# Substitutions in a minibinder against a NUDIX hydrolase

The target is a NUDIX hydrolase from an Alphaproteobacteria bacterium.

Target sequence: MTTSIAIHTAASSGLSIKDYADRIGMLLFAESHKGLFIFTEHVEQVDANEEKRRWKLPQGMLDKPSDKPGHDARSLMRTRFNMDAQEFGIWEVRMTPLQDSLPETQIERKRFRNTLTTWVSAHYYGRIDSWVTFPRRCKWVHVDDILNECQAFKVANYAEVLKLLDERRSTLSTTN

Starting binder sequence: MKFEMDYKDYFVKVDYKDMGDGFKLLIKIYRKGSKRPVFVGRYEVPISSKEEIKKVVKKIVDNL

In silico complex, binder last:
Amino acid sequence: MTTSIAIHTAASSGLSIKDYADRIGMLLFAESHKGLFIFTEHVEQVDANEEKRRWKLPQGMLDKPSDKPGHDARSLMRTRFNMDAQEFGIWEVRMTPLQDSLPETQIERKRFRNTLTTWVSAHYYGRIDSWVTFPRRCKWVHVDDILNECQAFKVANYAEVLKLLDERRSTLSTTN
Amino acid sequence: MKFEMDYKDYFVKVDYKDMGDGFKLLIKIYRKGSKRPVFVGRYEVPISSKEEIKKVVKKIVDNL
């Protein structure tokens, strides 16, 4: 509601490009006998040479920097994936948002240069089963494969996000 | 507040604290006969009863 008029005005009036857009991001992990798996979402448009790198971590736009990251992460999963907040527990919140810069070709269309994403990790308690119906195409990706399956420009930031699992991964040393 | 439970081949220790809008949980899960936990988890959950905590524990154990 509050952004619809501004978006139309920006397109027609030439409003300035924002430096930052605020987002919430979720590193949702599940445990199985085969290790840790990460919940990912299909990217509908990728470069032709990146067809094998079509997966991203859940994220959504915010009106302002997150002041309640657990709440915003729960809202993200409910609204984007119809996932009940009682299906997971908040594990860790990264204190500092991560910056990601848009390619120059996207800045004019998107009307911002950078994103600042607040990252939250959470433990999904249910079974990681490909038949759970979501509004969007999703899959569970083994934690060791995530940096090979995500879009190339996101690798550095996702490596930082994965640090939210360092404590959990250290207790799995007997399986790795 | 604390409780312990057995579930399948595991022994589970739970420490939980009421935060008003949910609980903070510390869950430690052990194989029977082991002194080292196979799982340690700390969570914030929007649930309000011990019985709901037990359901979370059972879900976690079922995926070990």

All structures and binding effects described here are computed predictions, and none has been measured in an experiment.

## 1. I60Y

The binder substitution I60Y is computed to be unfavorable. In the starting design, the first incumbent, I60 lies in the binder's helix and rests against target H123 and Y125. The mutant cannot be placed on the target with confidence, possibly because a large, rigid ring does not fit where the compact isoleucine sits.

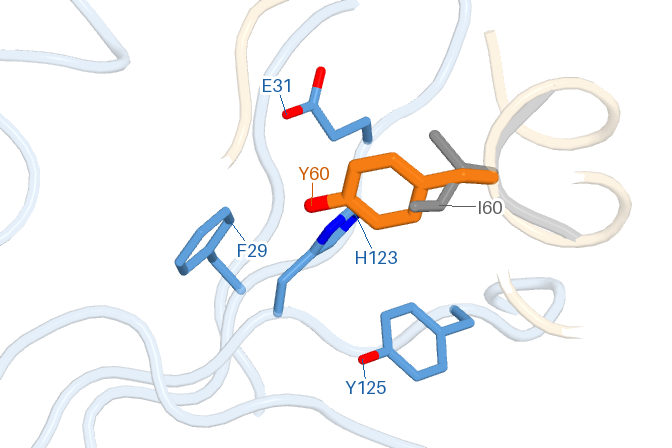
I60Y is overlaid on the earlier design's pose near target F29, E31, H123 and Y125, with the old side chain gray, the new one orange and target residues blue. Only one of the repeated predictions is pictured each time, with dashes for its possible hydrogen bonds; a bond that most other predictions lack is treated as absent in the text.

## 2. Y43A

Predicted binding is weaker with Y43A. From the binder's fourth strand, Y43 lies against target G89, W91, H123 and Y125 and forms a hydrogen bond with H123. Alanine has neither the ring nor the hydroxyl, which probably explains why no reliable binding mode emerges.

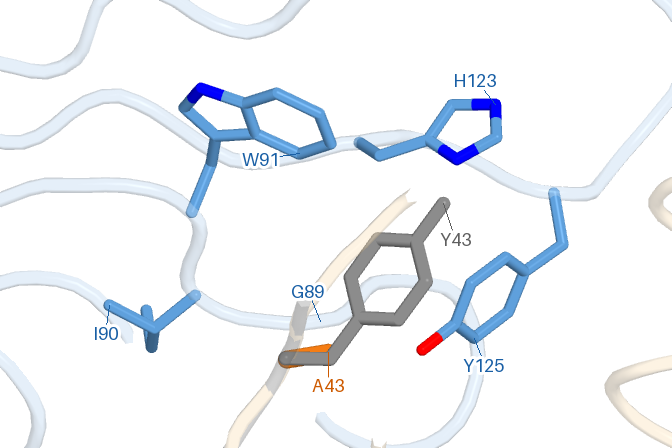
Y43A is overlaid on the earlier design's pose, with target G89, I90, W91, H123 and Y125.

## 3. Y43F

Y43F is inferior by the score. Phenylalanine keeps the ring and lacks only the hydroxyl, yet the mutant's placement becomes uncertain. This suggests that the hydrogen bond to target H123 matters in addition to the aromatic surface.

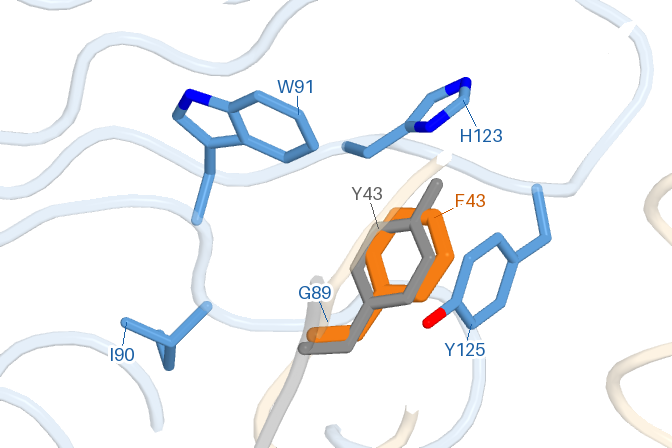
Y43F is shown with target G89, I90, W91, H123 and Y125.

## 4. V45D

V45D is computed to be roughly neutral. V45, also in the binder's fourth strand, only grazes target R74, G89 and Y125, whereas aspartate forms a salt bridge with R74. The cost of desolvating the charges may cancel the benefit of pairing them. The incumbent keeps valine.

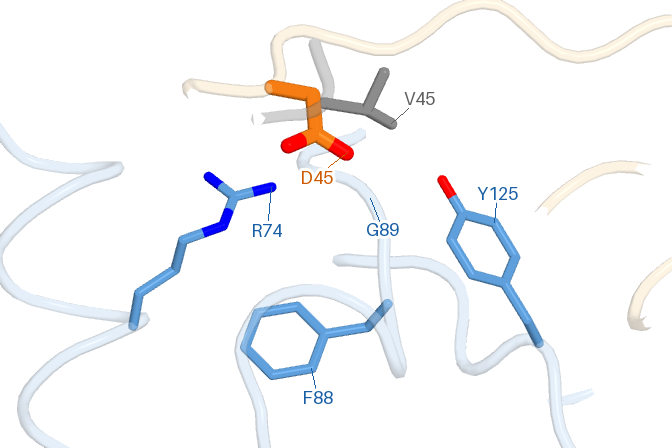
V45D is shown with target R74, F88, G89 and Y125.

## 5. Y43W

The Y43W substitution is expected to hurt. No dependable pose is found to replace the one in which tyrosine meets target G89, W91, H123 and Y125. Tryptophan is aromatic and can donate a hydrogen bond, but its greater bulk and differently placed donor probably suit this site poorly.

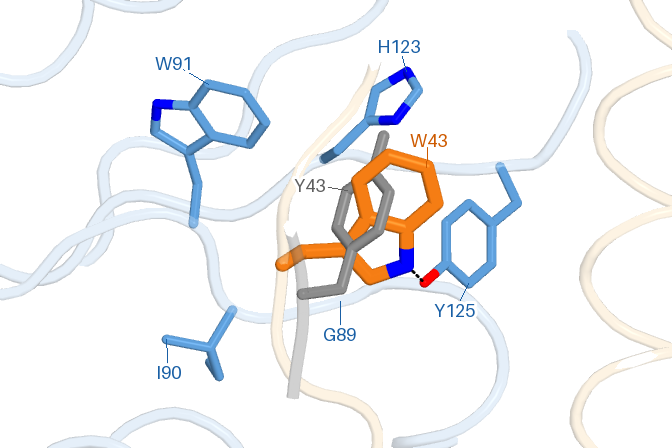
Y43W is shown with target G89, I90, W91, H123 and Y125.

## 6. K28Q

K28Q is far superior by the score, and this mutant becomes the incumbent. Neither lysine nor glutamine at this position in the binder's third strand touches the target consistently, and binder I47 loses its contact with target Q86. The contacts do not explain the gain. Removing a positive charge may act indirectly, through the binder's fold or overall electrostatics.

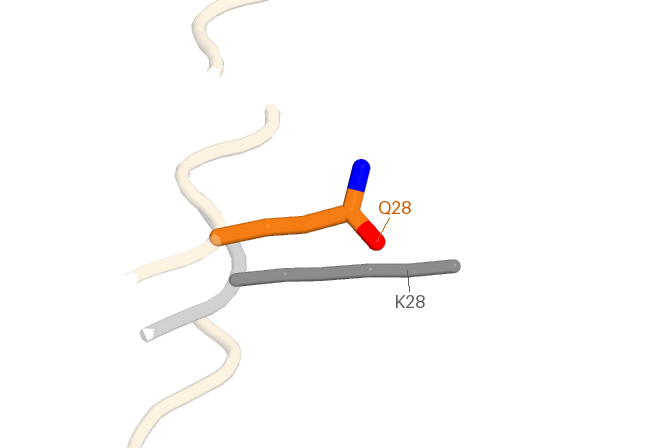
K28Q is shown with no target residue near enough to be drawn.

## 7. P46E

Predicted binding is essentially unchanged by P46E. In the incumbent, P46 sits in a binder loop and only brushes target R74, A85 and Q86. Glutamate lies along R74 and forms a salt bridge with it, but as with V45D, pairing with this arginine brings no clear benefit. The substitution is not kept.

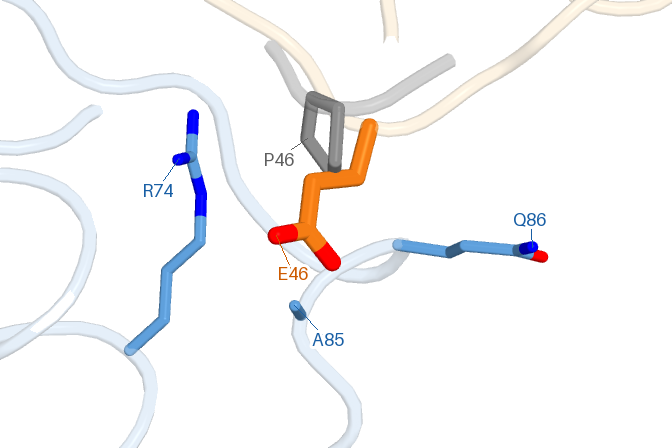
P46E is shown with target R74, A85 and Q86.

## 8. I60E

I60E is computed to be strongly unfavorable. Isoleucine offers a nonpolar surface to the rings of target H123 and Y125, while the glutamate mutant has no well-defined placement. Burying a carboxylate against these rings is likely to be costly. Together with I60Y, this points to a preference for a moderately sized aliphatic side chain.

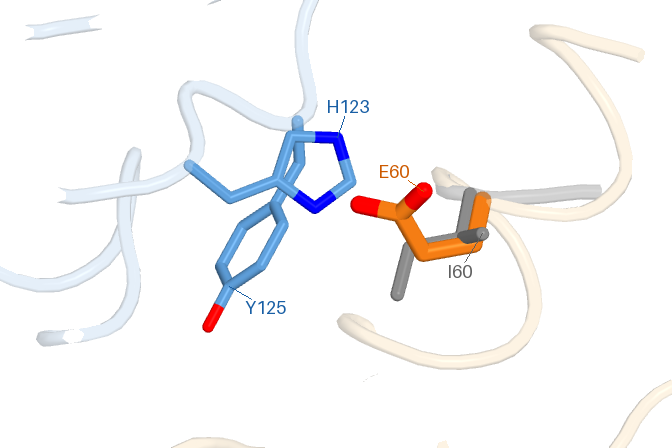
I60E is overlaid on the earlier design's pose, with target H123 and Y125.

## 9. Y43Q

Y43Q is expected to hurt substantially. The incumbent's tyrosine contacts target G89, W91 and H123 and is hydrogen-bonded to H123, but the model cannot settle on a complex for the mutant. Glutamine can form hydrogen bonds, yet it presumably lacks the reach and broad, flat surface needed here.

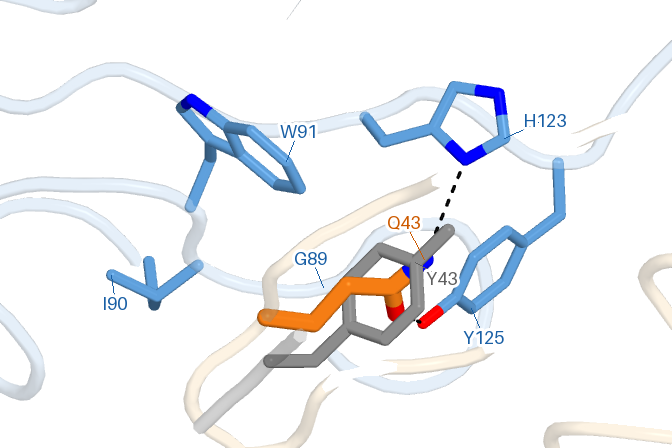
Y43Q is shown with target G89, I90, W91, H123 and Y125.

## 10. I60L

By the score, I60L is on a par with the incumbent. Leucine keeps the contact with target Y125 and gives up the one with H123. Its similar size and nonpolar character probably explain why it is tolerated where tyrosine and glutamate are not. Isoleucine stays.

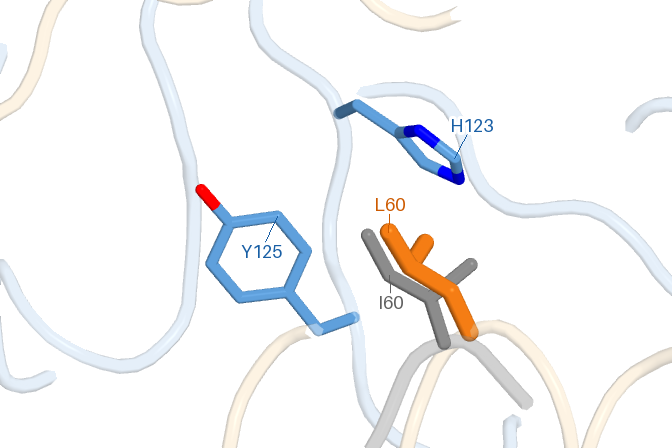
I60L is shown with target H123 and Y125.

## 11. N63W

Predicted binding is much weaker with N63W. At the end of the binder's helix, N63 forms hydrogen bonds to the backbone of target Y125 and G126 and leans against R127. The mutant yields no trustworthy pose. A small amide can approach a loop's backbone closely, whereas an indole probably crowds it.

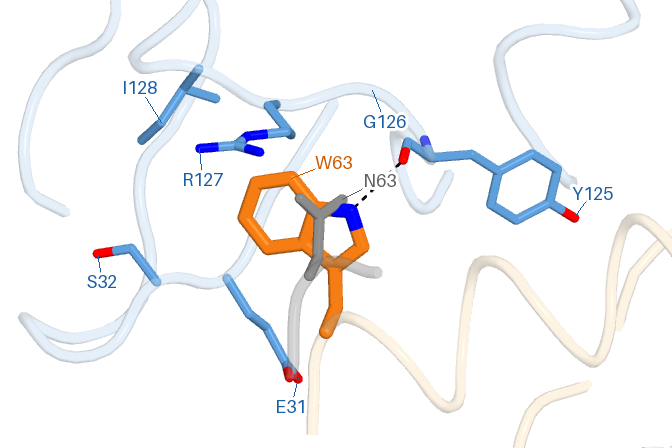
N63W is shown with target E31, S32, Y125, G126, R127 and I128.

## 12. E44G

E44G is far inferior by the score. The backbone of binder E44 is hydrogen-bonded to target R74 and to the backbone of I90, linking the binder's fourth strand to a target strand. With glycine, the docked arrangement becomes uncertain. Glycine retains the same backbone groups, so its flexibility may be loosening the strand, although the loss of the acidic side chain could also contribute.

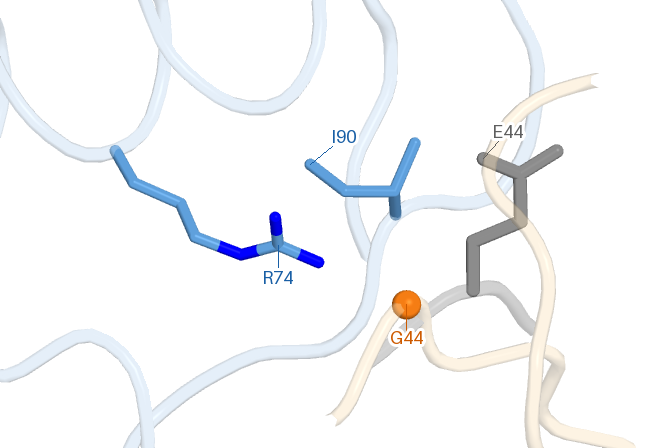
E44G is shown with target R74 and I90.

## 13. Y43M

A large penalty is computed for Y43M. The mutant has no convincing binding mode, so nothing is seen to replace tyrosine's contacts with target G89, W91 and H123. Methionine is hydrophobic but flexible and has no hydroxyl. Like the earlier substitutions here, it suggests that the site needs tyrosine's particular combination of shape and hydrogen bonding.

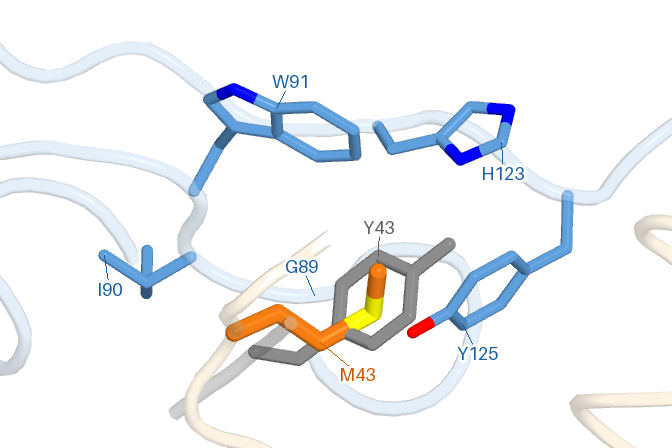
Y43M is shown with target G89, I90, W91, H123 and Y125.

## 14. R42Q

The R42Q substitution is expected to hurt considerably. R42, in the binder's fourth strand, forms a salt bridge with target E167. Neutral glutamine cannot make that ion pair, and the mutant's position on the target is unresolved. The charge may help orient the binder, though the uncertain structure leaves the cause open.

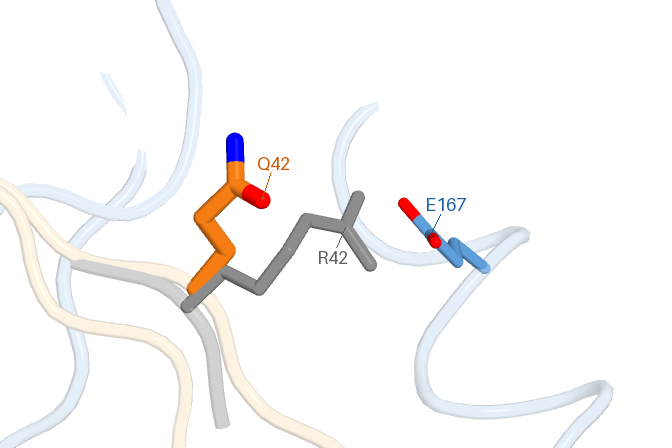
R42Q is shown with target E167.

## 15. P46V

P46V is computed to be favorable and joins K28Q in the incumbent. Valine sits firmly against target R74, A85 and Q86, which proline only skims. Elsewhere, the backbone of binder V38 gains a hydrogen bond to target R168, binder F39 meets target W91, and binder I47 regains target Q86. Since glutamate was neutral here, the gain seems to come from a branched, nonpolar side chain fitting this surface, rather than simply from removing proline.

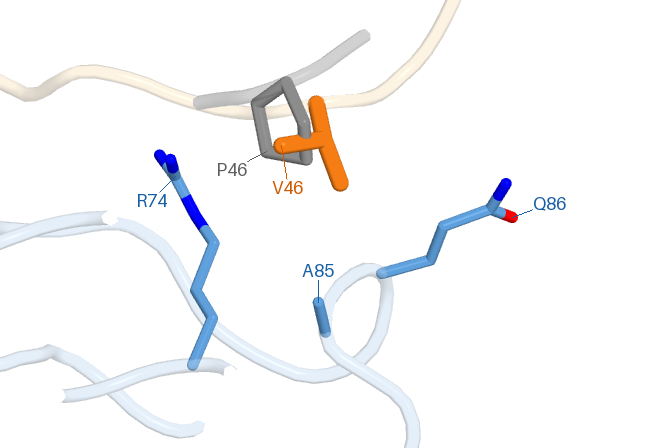
P46V is shown with target R74, A85 and Q86.

## 16. Y16L

Predicted binding is stronger with Y16L, which is carried forward in the new incumbent. Position 16, in the binder's second strand, has no persistent target contact before or after. Binder E44 gains a salt bridge with target R74 and a contact with I90, and binder K59 pairs with target E87. The recently gained V38–R168 and F39–W91 contacts disappear. The effect is presumably indirect, perhaps a small adjustment in the binder's fold.

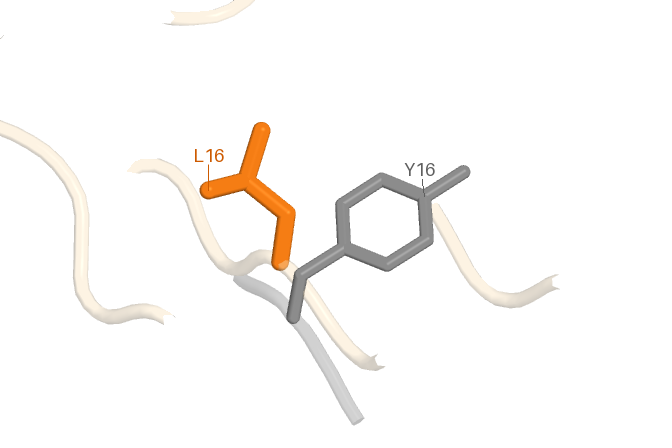
Y16L is shown with no target residue close enough to be drawn.

## 17. Y43F

Applied to the current incumbent, Y43F is computed to be strongly unfavorable. This time the complex can be modelled, and phenylalanine still touches target G89, W91 and H123. It loses the hydrogen bond to H123 and the contact with Y125, while binder I60 also parts from H123. The hydroxyl therefore appears to help hold this whole cluster together.

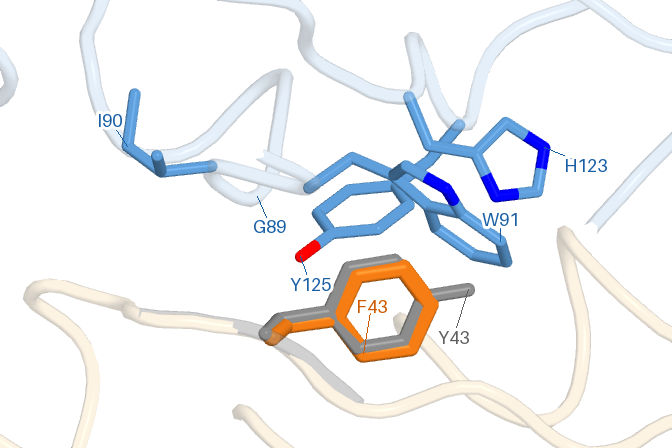
Y43F is shown with target G89, I90, W91, H123 and Y125.

## 18. P37L

P37L is inferior by the score. P37, in a binder loop, makes no lasting contact with the target. Leucine reaches target T175 only marginally, and binder V46 loses its contact with target Q86. Proline's rigidity may help position the following strand. The substitution is discarded.

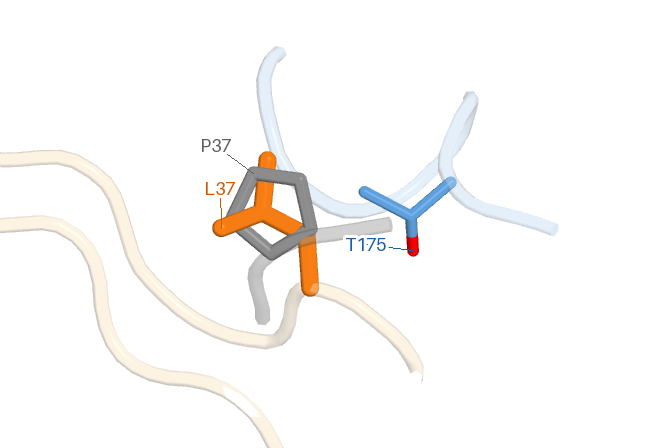
P37L is shown with target T175.

## 19. F39I

F39I is expected to hurt and is not retained. F39, in the binder's fourth strand, rests against target H123 and R168, whereas isoleucine makes only glancing contact with target E31 and R168. Binder Y43 gains a hydrogen bond to R168, and binder N63 loses contact with E31. A flat aromatic ring probably spans the histidine and arginine better than a shorter, branched side chain.

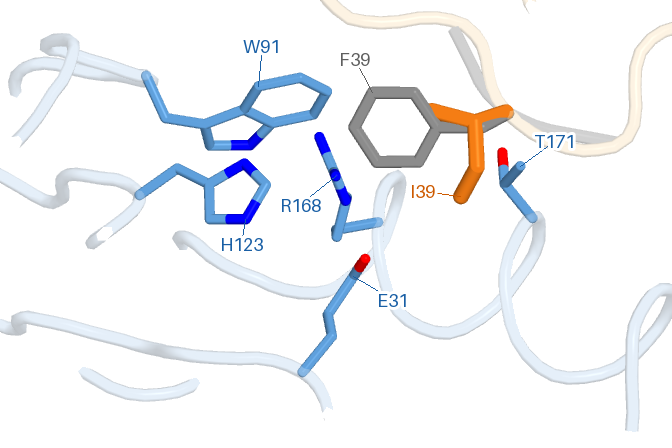
F39I is shown with target E31, W91, H123, R168 and T171.

## Final design

The best design carries Y16L, K28Q and P46V. It is far superior to the starting design by the score, and its interface is predicted with confidence.

Final binder sequence: MKFEMDYKDYFVKVDLKDMGDGFKLLIQIYRKGSKRPVFVGRYEVVISSKEEIKKVVKKIVDNL

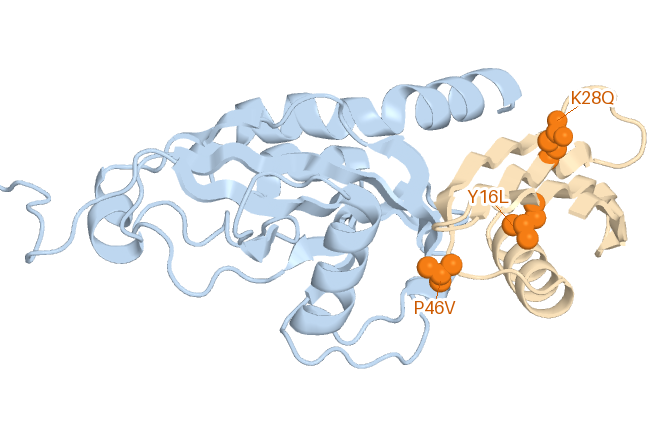
The final complex is shown with the target pale blue, the binder pale orange and the side chains that differ from the start as orange spheres.

## What the target wants from a binder

The predictions favor a binder that presents a strand and a helix to the surface around target W91, H123 and Y125. On the strand, they favor tyrosine at position 43, with both ring and hydroxyl, and an aromatic F39 against target H123 and R168. E44 pairs its backbone with target I90 and forms a salt bridge with R74. In the next loop, valine at position 46 suits target R74, A85 and Q86.

On the helix, the predictions favor isoleucine or leucine at position 60 and a small, polar N63 beside the backbone of target Y125 and G126. Binder V56 and K59 also contact target Y125, and K59 pairs with E87, but neither is tested by substitution.

The changes to avoid are replacements for Y43, tyrosine or glutamate at 60, tryptophan at 63, glycine at 44 and isoleucine at 39. The predictions also favor keeping P37 and R42, although the latter's salt bridge is not among the final contacts. Extra acidic residues facing target R74 bring no clear computed benefit. Positions away from the interface deserve attention, since Q28 and L16 both strengthen predicted binding without consistently touching the target.